# Mutating an antibody Fv against a nuclear transport factor 2 family protein

The target is a nuclear transport factor 2 family protein from Cyanophyceae.

Target sequence: MSNANTELLLQWANLWSSGNVESFLSLFTEDCDYEDVAFSMVSKGKEQLRDFFIATRTALPDLKINVQSCFASETNGALEWVMQGTHKEAFHNVPASHQIIEVRGVTFINLENGKIKTNKDYYNLATLLQQIGMLPQF

Starting Fv, with the heavy (H:) and light (L:) chains each numbered sequentially: VH: QITLKESGPTLVKPTQTLTLTCTFSGFSKDDLIIIFSWIRQPPGKALEWLALIVLDDLKVNNPSLKSRLTVTKDTSKNQVVLTMTNMDPVDTATYYCARLGLGVKFDYWGQGTLVTVSS VL: DIQMTQSPSSLSTSVGDRVTITCRASQGDIKRLAWYQQKPGKAPKLLIYEISKLQSGVASRFSGSGSGTDFTFTISSLQPEDVATYFCQQGYKTPYTFGQGTKLEIK

The predicted pose of the binder on its target:
């Protein structure tokens, strides 16, 4: 039980890193709720999640999610990760900065019948904005 | 068309609290990050950066004024609010609302509002 | 805080002349520096950002250069509508700071 759900979380990170959107979506329920908490963006359902995934991978085509640790129970789990990539294309109204990003974060996940029902990504927005040149050093 | 407009009192007495509102419009629903800043200019002097706000909760104040400044954002009203306590005649200035863009540039400005601090 | 020192404080020259204004930061290795134009009673207008990049809609006679702590703003051929005060701004470290300005006039 925990091994299968832990493997699902590791697949989450691997699929972000490979850019395989349809396989990534297969990890989720049809009515999933995916939140990027740093940007206050919520994707409801697989259609919106597809758009978020594609926009993210377009902006960061070399994105890697390196898992530091993870755990899962029957109903929830979490990953501690480091996100790395190069900001090569626009992300919404944020023009390409061509800067390298490296941001630590945590994802908290709720599971329903072995699929991701809710997903919340937590990371430091100020760090990201400093790395891409929208904020200076403090 | 992006617009920013400052509003609030033009005359404030020493020790009072100043509250200025920046009303913004013309931003797309697709605009993920909009960084607002307050900047003032005393008559005949250099611009002075006061504060910025990103989204609702990431805020940075000029350290020389940090205990006097509060910036909040009300996205539902398209407003950014500056509150500045314990006003003094040296705070007499034109106050601007501006957007901070990529490259740390202020690319959109309001018209400014002159605030005079006197008895 | 990083102080920005502009030179000269004022300048009077003729239409068609090349105008050069300098800006020096008190410290840092500044990669983000902007130049603004301000006419009386008006908000500043962004001309140059990231040292040398021209803002959209700005005439190509305006340019910027420099590195480290020393920066130059140039008008290649002065036009009558360029009468204004010009400011630099560093984006290296908060608080963001501005130069005191250079008042440009036509003889």
């Amino acid at each position: 039980m925990s091994n299968a759900n832990t493997e699902l979380l590791l697949q989450w990170a691997n699929l972000w890193s490979s850019g395989n959107v349809e396989s990534f979506l297969s990890l989720f329920t049809e009515d999933c709720d995916y939140e990027d908490v740093a940007f206050s963006m919520v994707s409801k359902g697989k259609e919106q999640l597809r758009d978020f995934f594609i926009a993210t991978r377009t902006a960061l085509p070399d994105l890697k999610i390196n898992v530091q640790s993870c755990f899962a129970s029957e109903t929830n789990g979490a990953l501690e990760w480091v996100m790395q990539g190069t900001h090569k294309e626009a992300f919404h109204n944020v023009p390409a900065s061509h800067q390298i990003i490296e941001v630590r974060g945590v994802t908290f996940i709720n599971l329903e019948n072995g699929k991701i029902k809710t997903n919340k990504d937590y990371y430091n927005l100020a760090t990201l904005l400093q790395q891409i040149g929208m904020l200076p050093q403090f | 068309q992006i617009t920013l407009k400052e509003s609030g009192p033009t005359l404030v007495k020493p020790t009072q609290t100043l509250t200025l509102t920046c009303t913004f419009s013309g931003f797309s629903k697709d605009d993920l990050i909009i960084i607002f800043s307050w900047i003032r200019q005393p008559p005949g002097k250099a611009l002075e950066w006061l504060a910025l706000i990103v989204l609702d909760d990431l805020k940075v104040n000029n350290p020389s004024l940090k205990s006097r400044l509060t910036v909040t954002k009300d996205t539902s009203k398209n407003q950014v609010v500056l509150t500045m306590t314990n006003m003094d005649p040296v705070d007499t200035a034109t106050y601007y609302c501006a957007r901070l863009g990529l490259g740390v540039k202020f690319d959109y400005w309001g018209q400014g509002t002159l605030v005079t601090v006197s008895s | 805080d990083i102080q920005m020192t502009q030179s000269p404080s004022s300048l009077s020259t003729s239409v068609g002349d090349r105008v050069t204004i300098t800006c020096r930061a008190s410290q840092g290795d500044i990669k983000r520096l902007a130049w603004y134009q301000q006419k009386p009673g008006k908000a500043p207008k962004l001309l140059i950002y990231e040292i040398s990049k021209l803002q959209s809609g700005v005439a190509s006679r305006f340019s910027g250069s420099g590195s480290g702590t020393d920066f130059t703003f140039t008008i290649s051929s002065l036009q009558p509508e360029d009468v204004a005060t010009y400011f630099c701004q560093q984006g290296y470290k908060t608080p963001y700071t501005f130069g005191q300005g250079t008042k440009l006039e036509i003889k």

All structures and outcomes here come from computed predictions, not from measurements of binding.

## Round 1: H:D30T + H:D31N + H:L55W

The combination H:D30T + H:D31N + H:L55W is predicted to weaken binding, so the starting design remains the reference, the best design so far.

In the reference, H:Asp30 grazes target His92 and Asn93, H:Asp31 rests against Asn93, and H:Leu55 meets target Phe39 and Leu125. The mutant cannot be placed reliably on the target, so its contacts are unknown. Tryptophan may be too bulky for the leucine's site, but its effect cannot be separated from the loss of two negative charges.

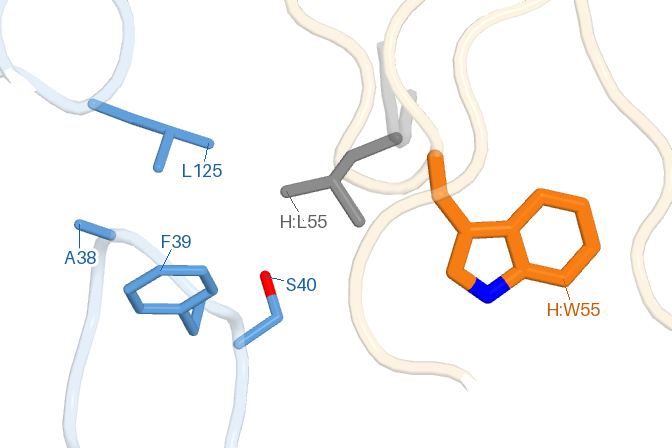
H:L55W beside target Phe39 and Leu125, with the old side chain gray, the new one orange and target residues blue. These views use one predicted model apiece and draw its polar contacts as dashes; the text goes by what most predictions agree on, which may be fewer bonds.

## Round 2: H:G101A + L:R32Y + L:Y92K

Together, H:G101A + L:R32Y + L:Y92K are predicted to stabilize the complex, and this variant becomes the reference.

L:Arg32 only brushes target Ile132 and Gly133, whereas L:Tyr32 packs against Gly133, whose lack of a side chain can let a flat ring approach the backbone. L:Lys92 replaces slight contacts with target Pro136 and Gln137 by a backbone-to-backbone hydrogen bond with Gln137. H:Ala101 just reaches target Gly133, where glycine makes no lasting contact.

Elsewhere, H:Leu102 gains target Ile132 and L:Lys93 gains Gln137, while H:Val54 loses Leu129 and H:Leu58 loses Leu125. No single mutation can take the credit.

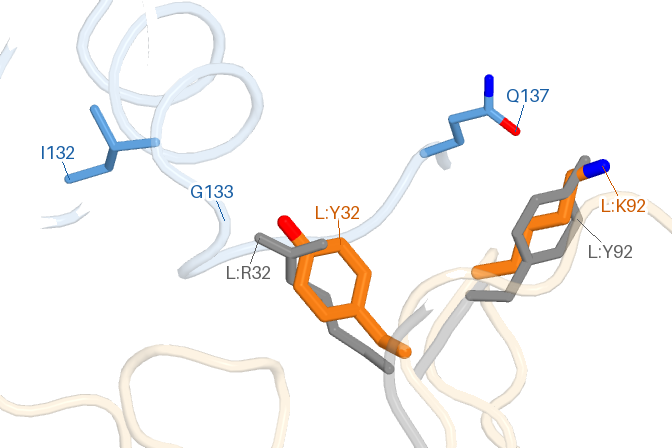
L:Y92K and L:R32Y with target Ile132, Gly133 and Gln137.

## Round 3: H:L55S + H:D56E + L:T94V

Binding is predicted to strengthen greatly with H:L55S + H:D56E + L:T94V, and all three are carried forward.

H:Ser55 gives up the leucine's contact with target Leu125, and neither acidic residue at H:56 engages the target steadily. L:Val94 keeps the threonine's backbone hydrogen bond to target Gln137 and its packing against Phe138. Meanwhile, H:Leu58 gains target Leu125 and Phe138. A small, polar residue at H:55 may let this loop settle more favorably, although the contacts only partly explain so large a change.

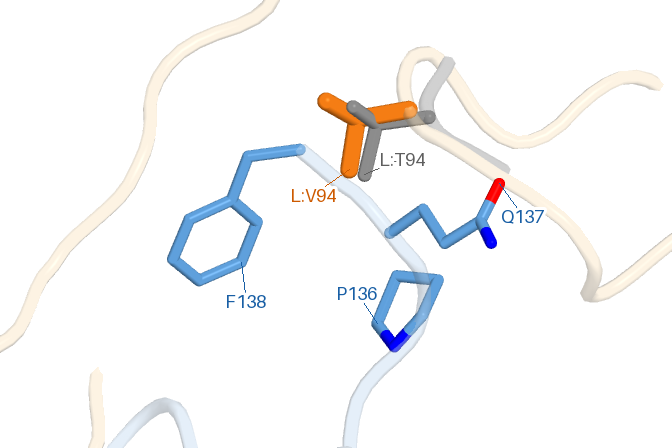
L:T94V alongside target Pro136, Gln137 and Phe138.

## Round 4: H:I35M

H:I35M is predicted to destabilize the complex and is set aside.

Both isoleucine and methionine lie against target Met134 and Leu135, but in the mutant H:Leu102 loses target Ile132. Hydrophobic character alone therefore seems insufficient at H:35. The compact, branched isoleucine may fit here better than a longer, more flexible chain.

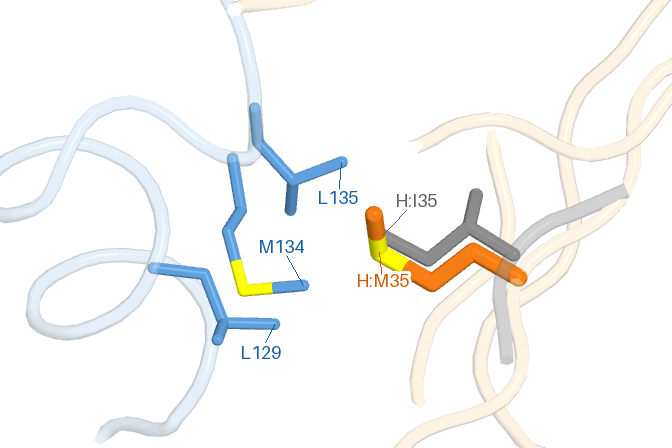
H:I35M near target Leu129, Met134 and Leu135.

## Round 5: H:I33V + H:I35L + L:Y32L

The triple mutation H:I33V + H:I35L + L:Y32L is predicted to weaken binding severely. The reference stands.

All three original residues touch the target: H:Ile33 meets Phe39 and Met134 and makes a backbone hydrogen bond to Asn93, H:Ile35 covers Met134 and Leu135, and L:Tyr32 lies on Gly133. The mutant yields no dependable bound structure. Its replacements are all hydrophobic, so altered shape around target residues 133–135 is a plausible cause, though no one mutation can be blamed.

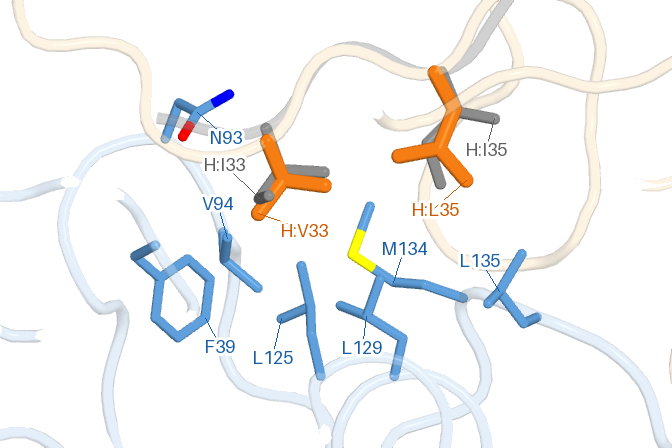
H:I33V and H:I35L among target residues including Phe39, Asn93, Met134 and Leu135.

## Round 6: H:L100V

H:L100V is predicted to strengthen binding and joins the reference.

Leucine lightly touches target Met134 and Leu135, and valine reaches only Met134. Nearby, however, H:Val104 gains packing against target Leu135 and Pro136, while H:Ile33 loses Met134. The benefit is probably indirect. Valine branches at its β-carbon, next to the backbone, which restricts local conformation and may help shape the third heavy-chain binding loop, CDR-H3.

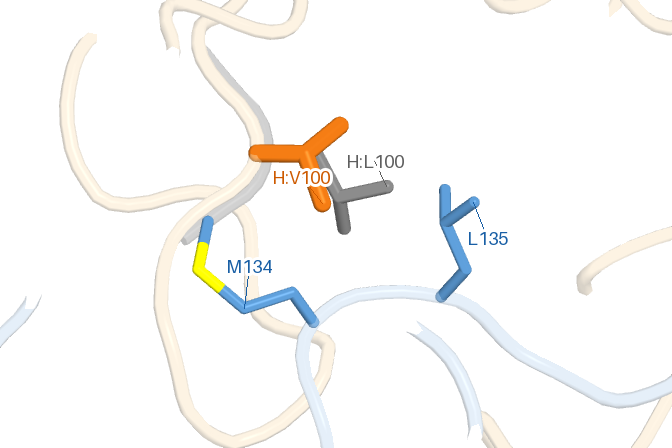
H:L100V with target Met134 and Leu135.

## Round 7: L:V94T

The reversion L:V94T leaves predicted binding about the same, and the reference keeps valine.

These similarly shaped residues both contact target Phe138 and form a hydrogen bond with Gln137 that uses only backbone atoms. Their equivalence suggests that the large gain in round 3 owes more to H:L55S, H:D56E or both.

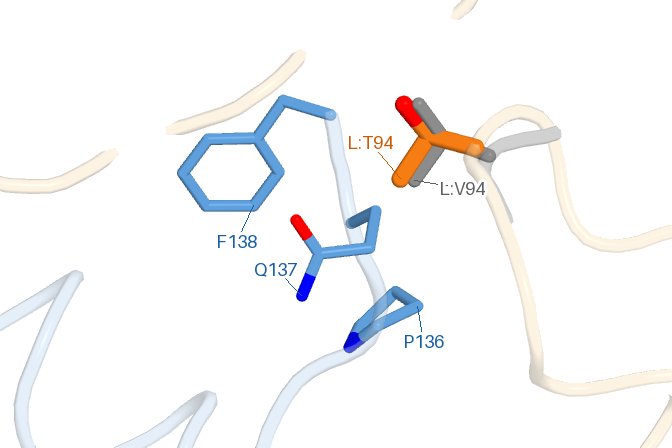
L:V94T next to target Pro136, Gln137 and Phe138.

## Round 8: H:V100I

With H:V100I, the predicted stability of the complex is essentially unchanged, so valine stays.

Isoleucine, like valine, only skims target Met134. It has the same atoms as the original leucine but shares valine's β-branch, which suggests that the branch point matters more than size here.

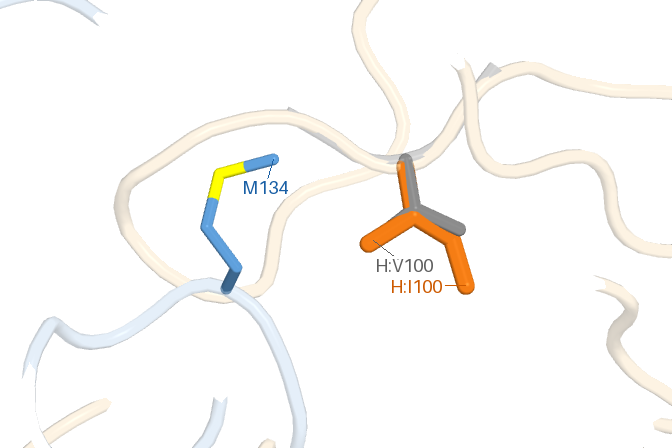
H:V100I beside target Met134.

## Round 9: H:I33M

H:I33M is predicted neither to strengthen nor to weaken binding appreciably, and is not adopted.

Methionine retains target Phe39 and reaches Leu129, but the backbone hydrogen bond to Asn93 disappears. H:Ile35 also loses target Met134, and H:Val54 loses Leu135. The longer side chain's new hydrophobic contact may offset these losses.

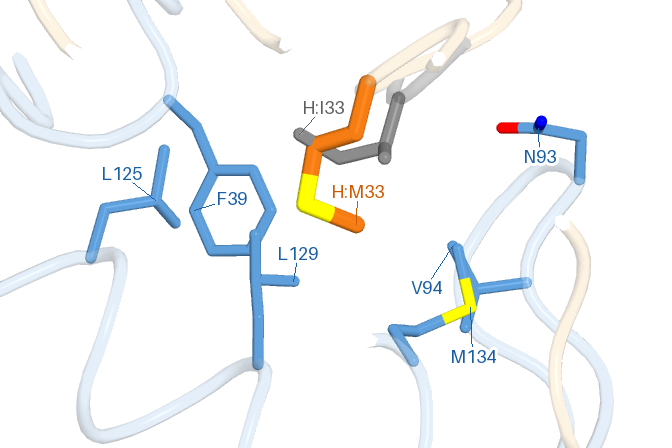
H:I33M amid target residues including Phe39, Asn93, Leu129 and Met134.

## Round 10: L:Y32N

A less stable complex is predicted for L:Y32N, so tyrosine is retained.

Tyrosine packs against target Gly133, whereas asparagine makes no persistent contact, and H:Val104 loses its own packing on that glycine. This single mutation isolates the position. A short, polar amide apparently cannot replace the reach and broad surface of the ring.

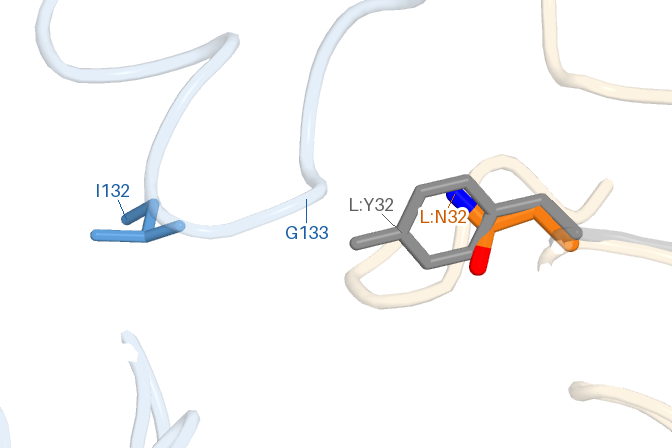
L:Y32N near target Ile132 and Gly133.

## Round 11: H:V100T

H:V100T makes little difference to predicted binding, and the reference is unchanged.

Threonine keeps the glancing contact with target Met134. H:Ile33 regains Met134, while H:Val104 loses target Leu135 and Pro136 and L:Lys93 loses its packing on Gln137. A third β-branched residue thus serves about equally well, even with a hydroxyl group. Because it does so without those H:Val104 contacts, they are unlikely to explain round 6 by themselves.

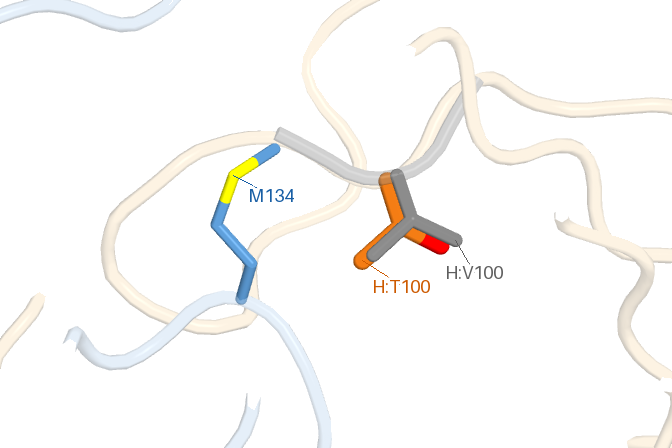
H:V100T with target Met134.

## Round 12: H:L58I + H:V104I + L:Y32F

The set H:L58I + H:V104I + L:Y32F is predicted to leave the complex about as stable as before and is not carried forward.

H:Ile58 holds target Leu125 and Ala126 but loses Phe138. H:Ile104 still packs against target Gly133 and Leu135, trades Pro136 for Met134, and loses the backbone hydrogen bond to Gly133. L:Phe32 preserves the ring's contact with Gly133, suggesting that this contact does not need the hydroxyl.

New packing of H:Ile33, H:Leu52 and L:Lys92 against target Met134, Pro136 and Gln137, respectively, may balance the losses.

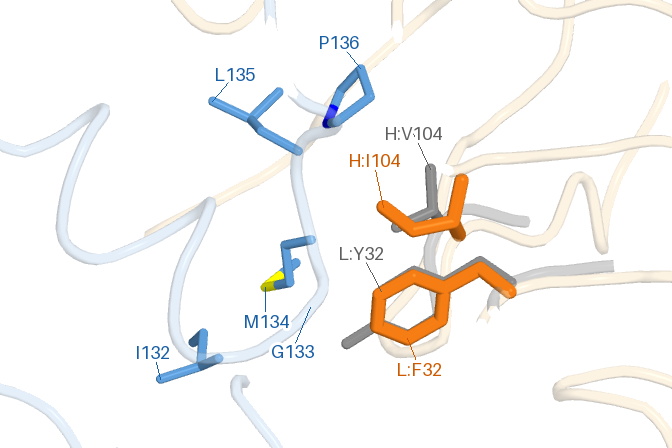
H:V104I and L:Y32F along the target segment from Ile132 to Pro136.

## Round 13: L:Y96K

Predicted binding holds steady with L:Y96K, and the reference keeps tyrosine.

Both residues lie against target Pro136, and in the mutant H:Leu52 also reaches that proline. Lysine's methylene groups can probably supply the nonpolar surface otherwise provided by the ring, so an aromatic residue seems unnecessary here.

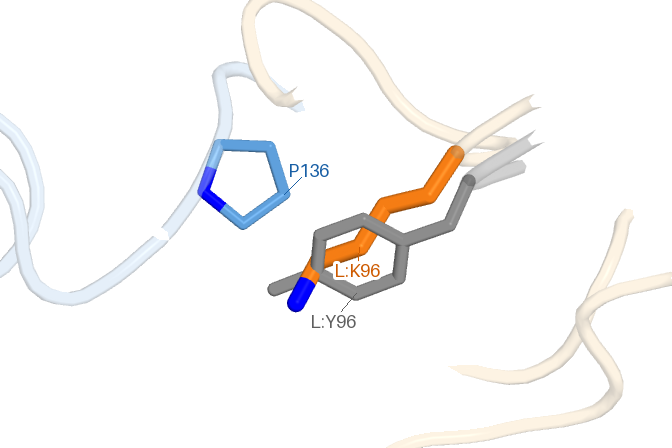
L:Y96K beside target Pro136.

## Round 14: L:Y96N

L:Y96N is predicted to stabilize the complex, giving a new reference.

Asparagine maintains the contact with target Pro136, and H:Leu52 again gains that residue. Lysine produces the same pattern without a benefit, so the contacts do not explain the difference. One possibility is that the shorter asparagine accommodates the proline with less crowding than either tyrosine or lysine.

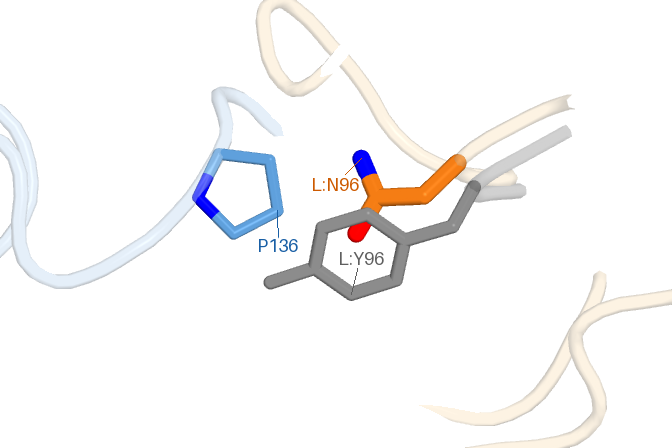
L:Y96N beside target Pro136.

## Round 15: H:V54I + H:L102V + L:K93H

In combination, H:V54I + H:L102V + L:K93H are predicted to weaken binding, and none is kept.

H:Ile54 retains target Leu135 but loses Leu129. H:Val102 meets target Pro95, Ser97 and Met134, as leucine does. Where L:Lys93 only grazes target Pro136 and Gln137, histidine packs against Gln137 and Phe138 and hydrogen bonds to the Phe138 backbone. H:Ile33 also gains target Leu125 and Met134.

Added contacts thus do not guarantee a better prediction. A poorer fit at H:54 or H:102 may outweigh them, but the cause is unresolved.

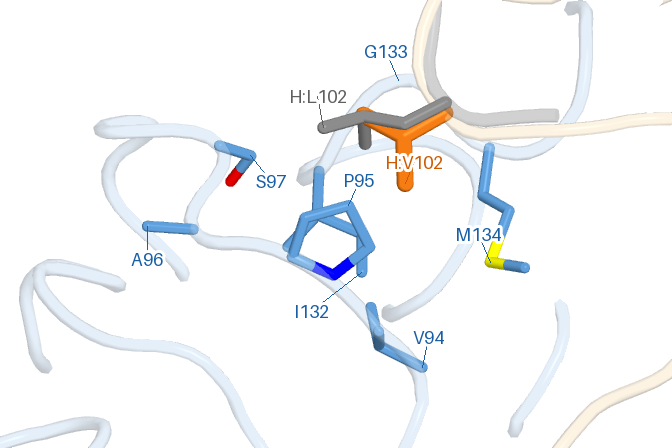
H:L102V with target residues including Pro95, Ser97 and Met134.

## Round 16: H:L32R

H:L32R is predicted to be roughly neutral for binding, and leucine remains.

Arginine keeps target Met41 and His92 and the backbone hydrogen bond to Asn93, but loses the leucine's contacts with Phe39 and Phe91. H:Ile33 gains target Leu125. That gain, together with the preserved backbone bond, may explain why a charged residue is tolerated.

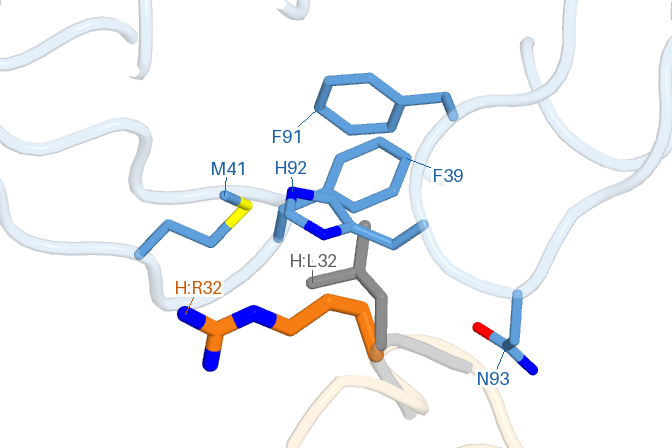
H:L32R among target Phe39, Met41, Phe91, His92 and Asn93.

## Round 17: L:K93Y

No clear change in the predicted stability of the complex follows from L:K93Y, so lysine stays.

Tyrosine packs against target Gln137, where lysine makes only marginal contact with Pro136 and Gln137. Laying a ring against this polar loop residue appears to add little.

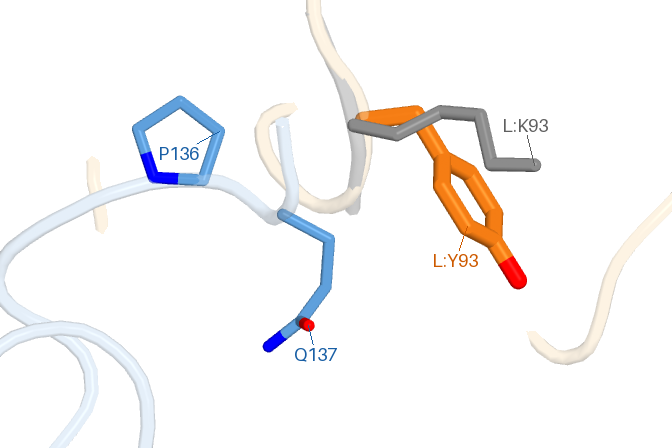
L:K93Y near target Pro136 and Gln137.

## The final design

The best design is the reference from round 14, which is predicted to bind far more strongly than the start and has a confidently modelled interface. It carries H:L55S + H:D56E + H:L100V + H:G101A + L:R32Y + L:Y92K + L:T94V + L:Y96N.

Final sequence: VH: QITLKESGPTLVKPTQTLTLTCTFSGFSKDDLIIIFSWIRQPPGKALEWLALIVSEDLKVNNPSLKSRLTVTKDTSKNQVVLTMTNMDPVDTATYYCARVALGVKFDYWGQGTLVTVSS VL: DIQMTQSPSSLSTSVGDRVTITCRASQGDIKYLAWYQQKPGKAPKLLIYEISKLQSGVASRFSGSGSGTDFTFTISSLQPEDVATYFCQQGKKVPNTFGQGTKLEIK

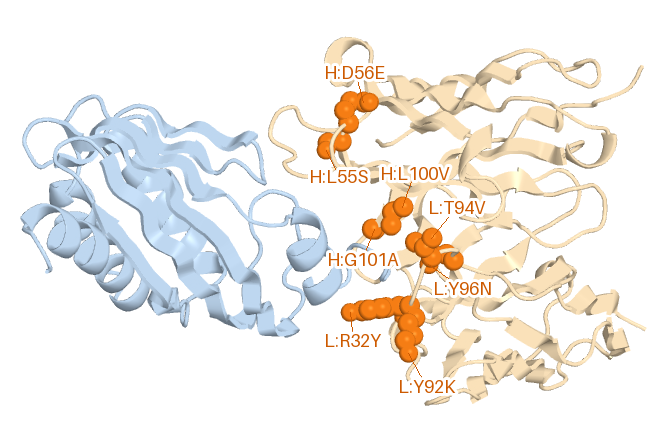
The final complex, with the target pale blue, the binder pale orange and side chains that differ from the start as orange spheres.

## What this target wants from a binder

The predictions favor a closely fitted, largely nonpolar surface around the target loop from Gly133 to Phe138. H:Ile35, H:Leu52, H:Val54, H:Leu102 and H:Val104 cover target Met134 through Pro136, while H:Leu58, H:Val60 and L:Val94 meet Phe138. Backbone hydrogen bonds secure both ends of the loop, joining H:Gly103 and H:Val104 to target Gly133, and L:Lys92 and L:Val94 to Gln137.

At a second patch, H:Leu32 and H:Ile33 pack around target Phe39 and make backbone hydrogen bonds to Asn93. This patch is fairly forgiving, accepting arginine at H:32 or methionine at H:33. Additional contacts link H:Val54 and H:Leu58 to the target helix bearing Leu125 and Leu129, and L:Lys31 to target Gln99.

The clearest predicted preferences are isoleucine at H:35, an aromatic ring at L:32, a β-branched residue at H:100, and asparagine over tyrosine or lysine at L:96. Either valine or threonine suits L:94. H:Ser55 and H:Glu56 appear favorable as a pair, although their separate contributions are unknown.

The predictions argue against methionine at H:35 and asparagine at L:32. Tryptophan at H:55, leucine at H:35 or L:32, isoleucine at H:54 and valine at H:102 also warrant caution, but the evidence against them comes only from combinations. Around target Gly133 to Leu135, even one hydrophobic side chain should not be assumed to substitute for another.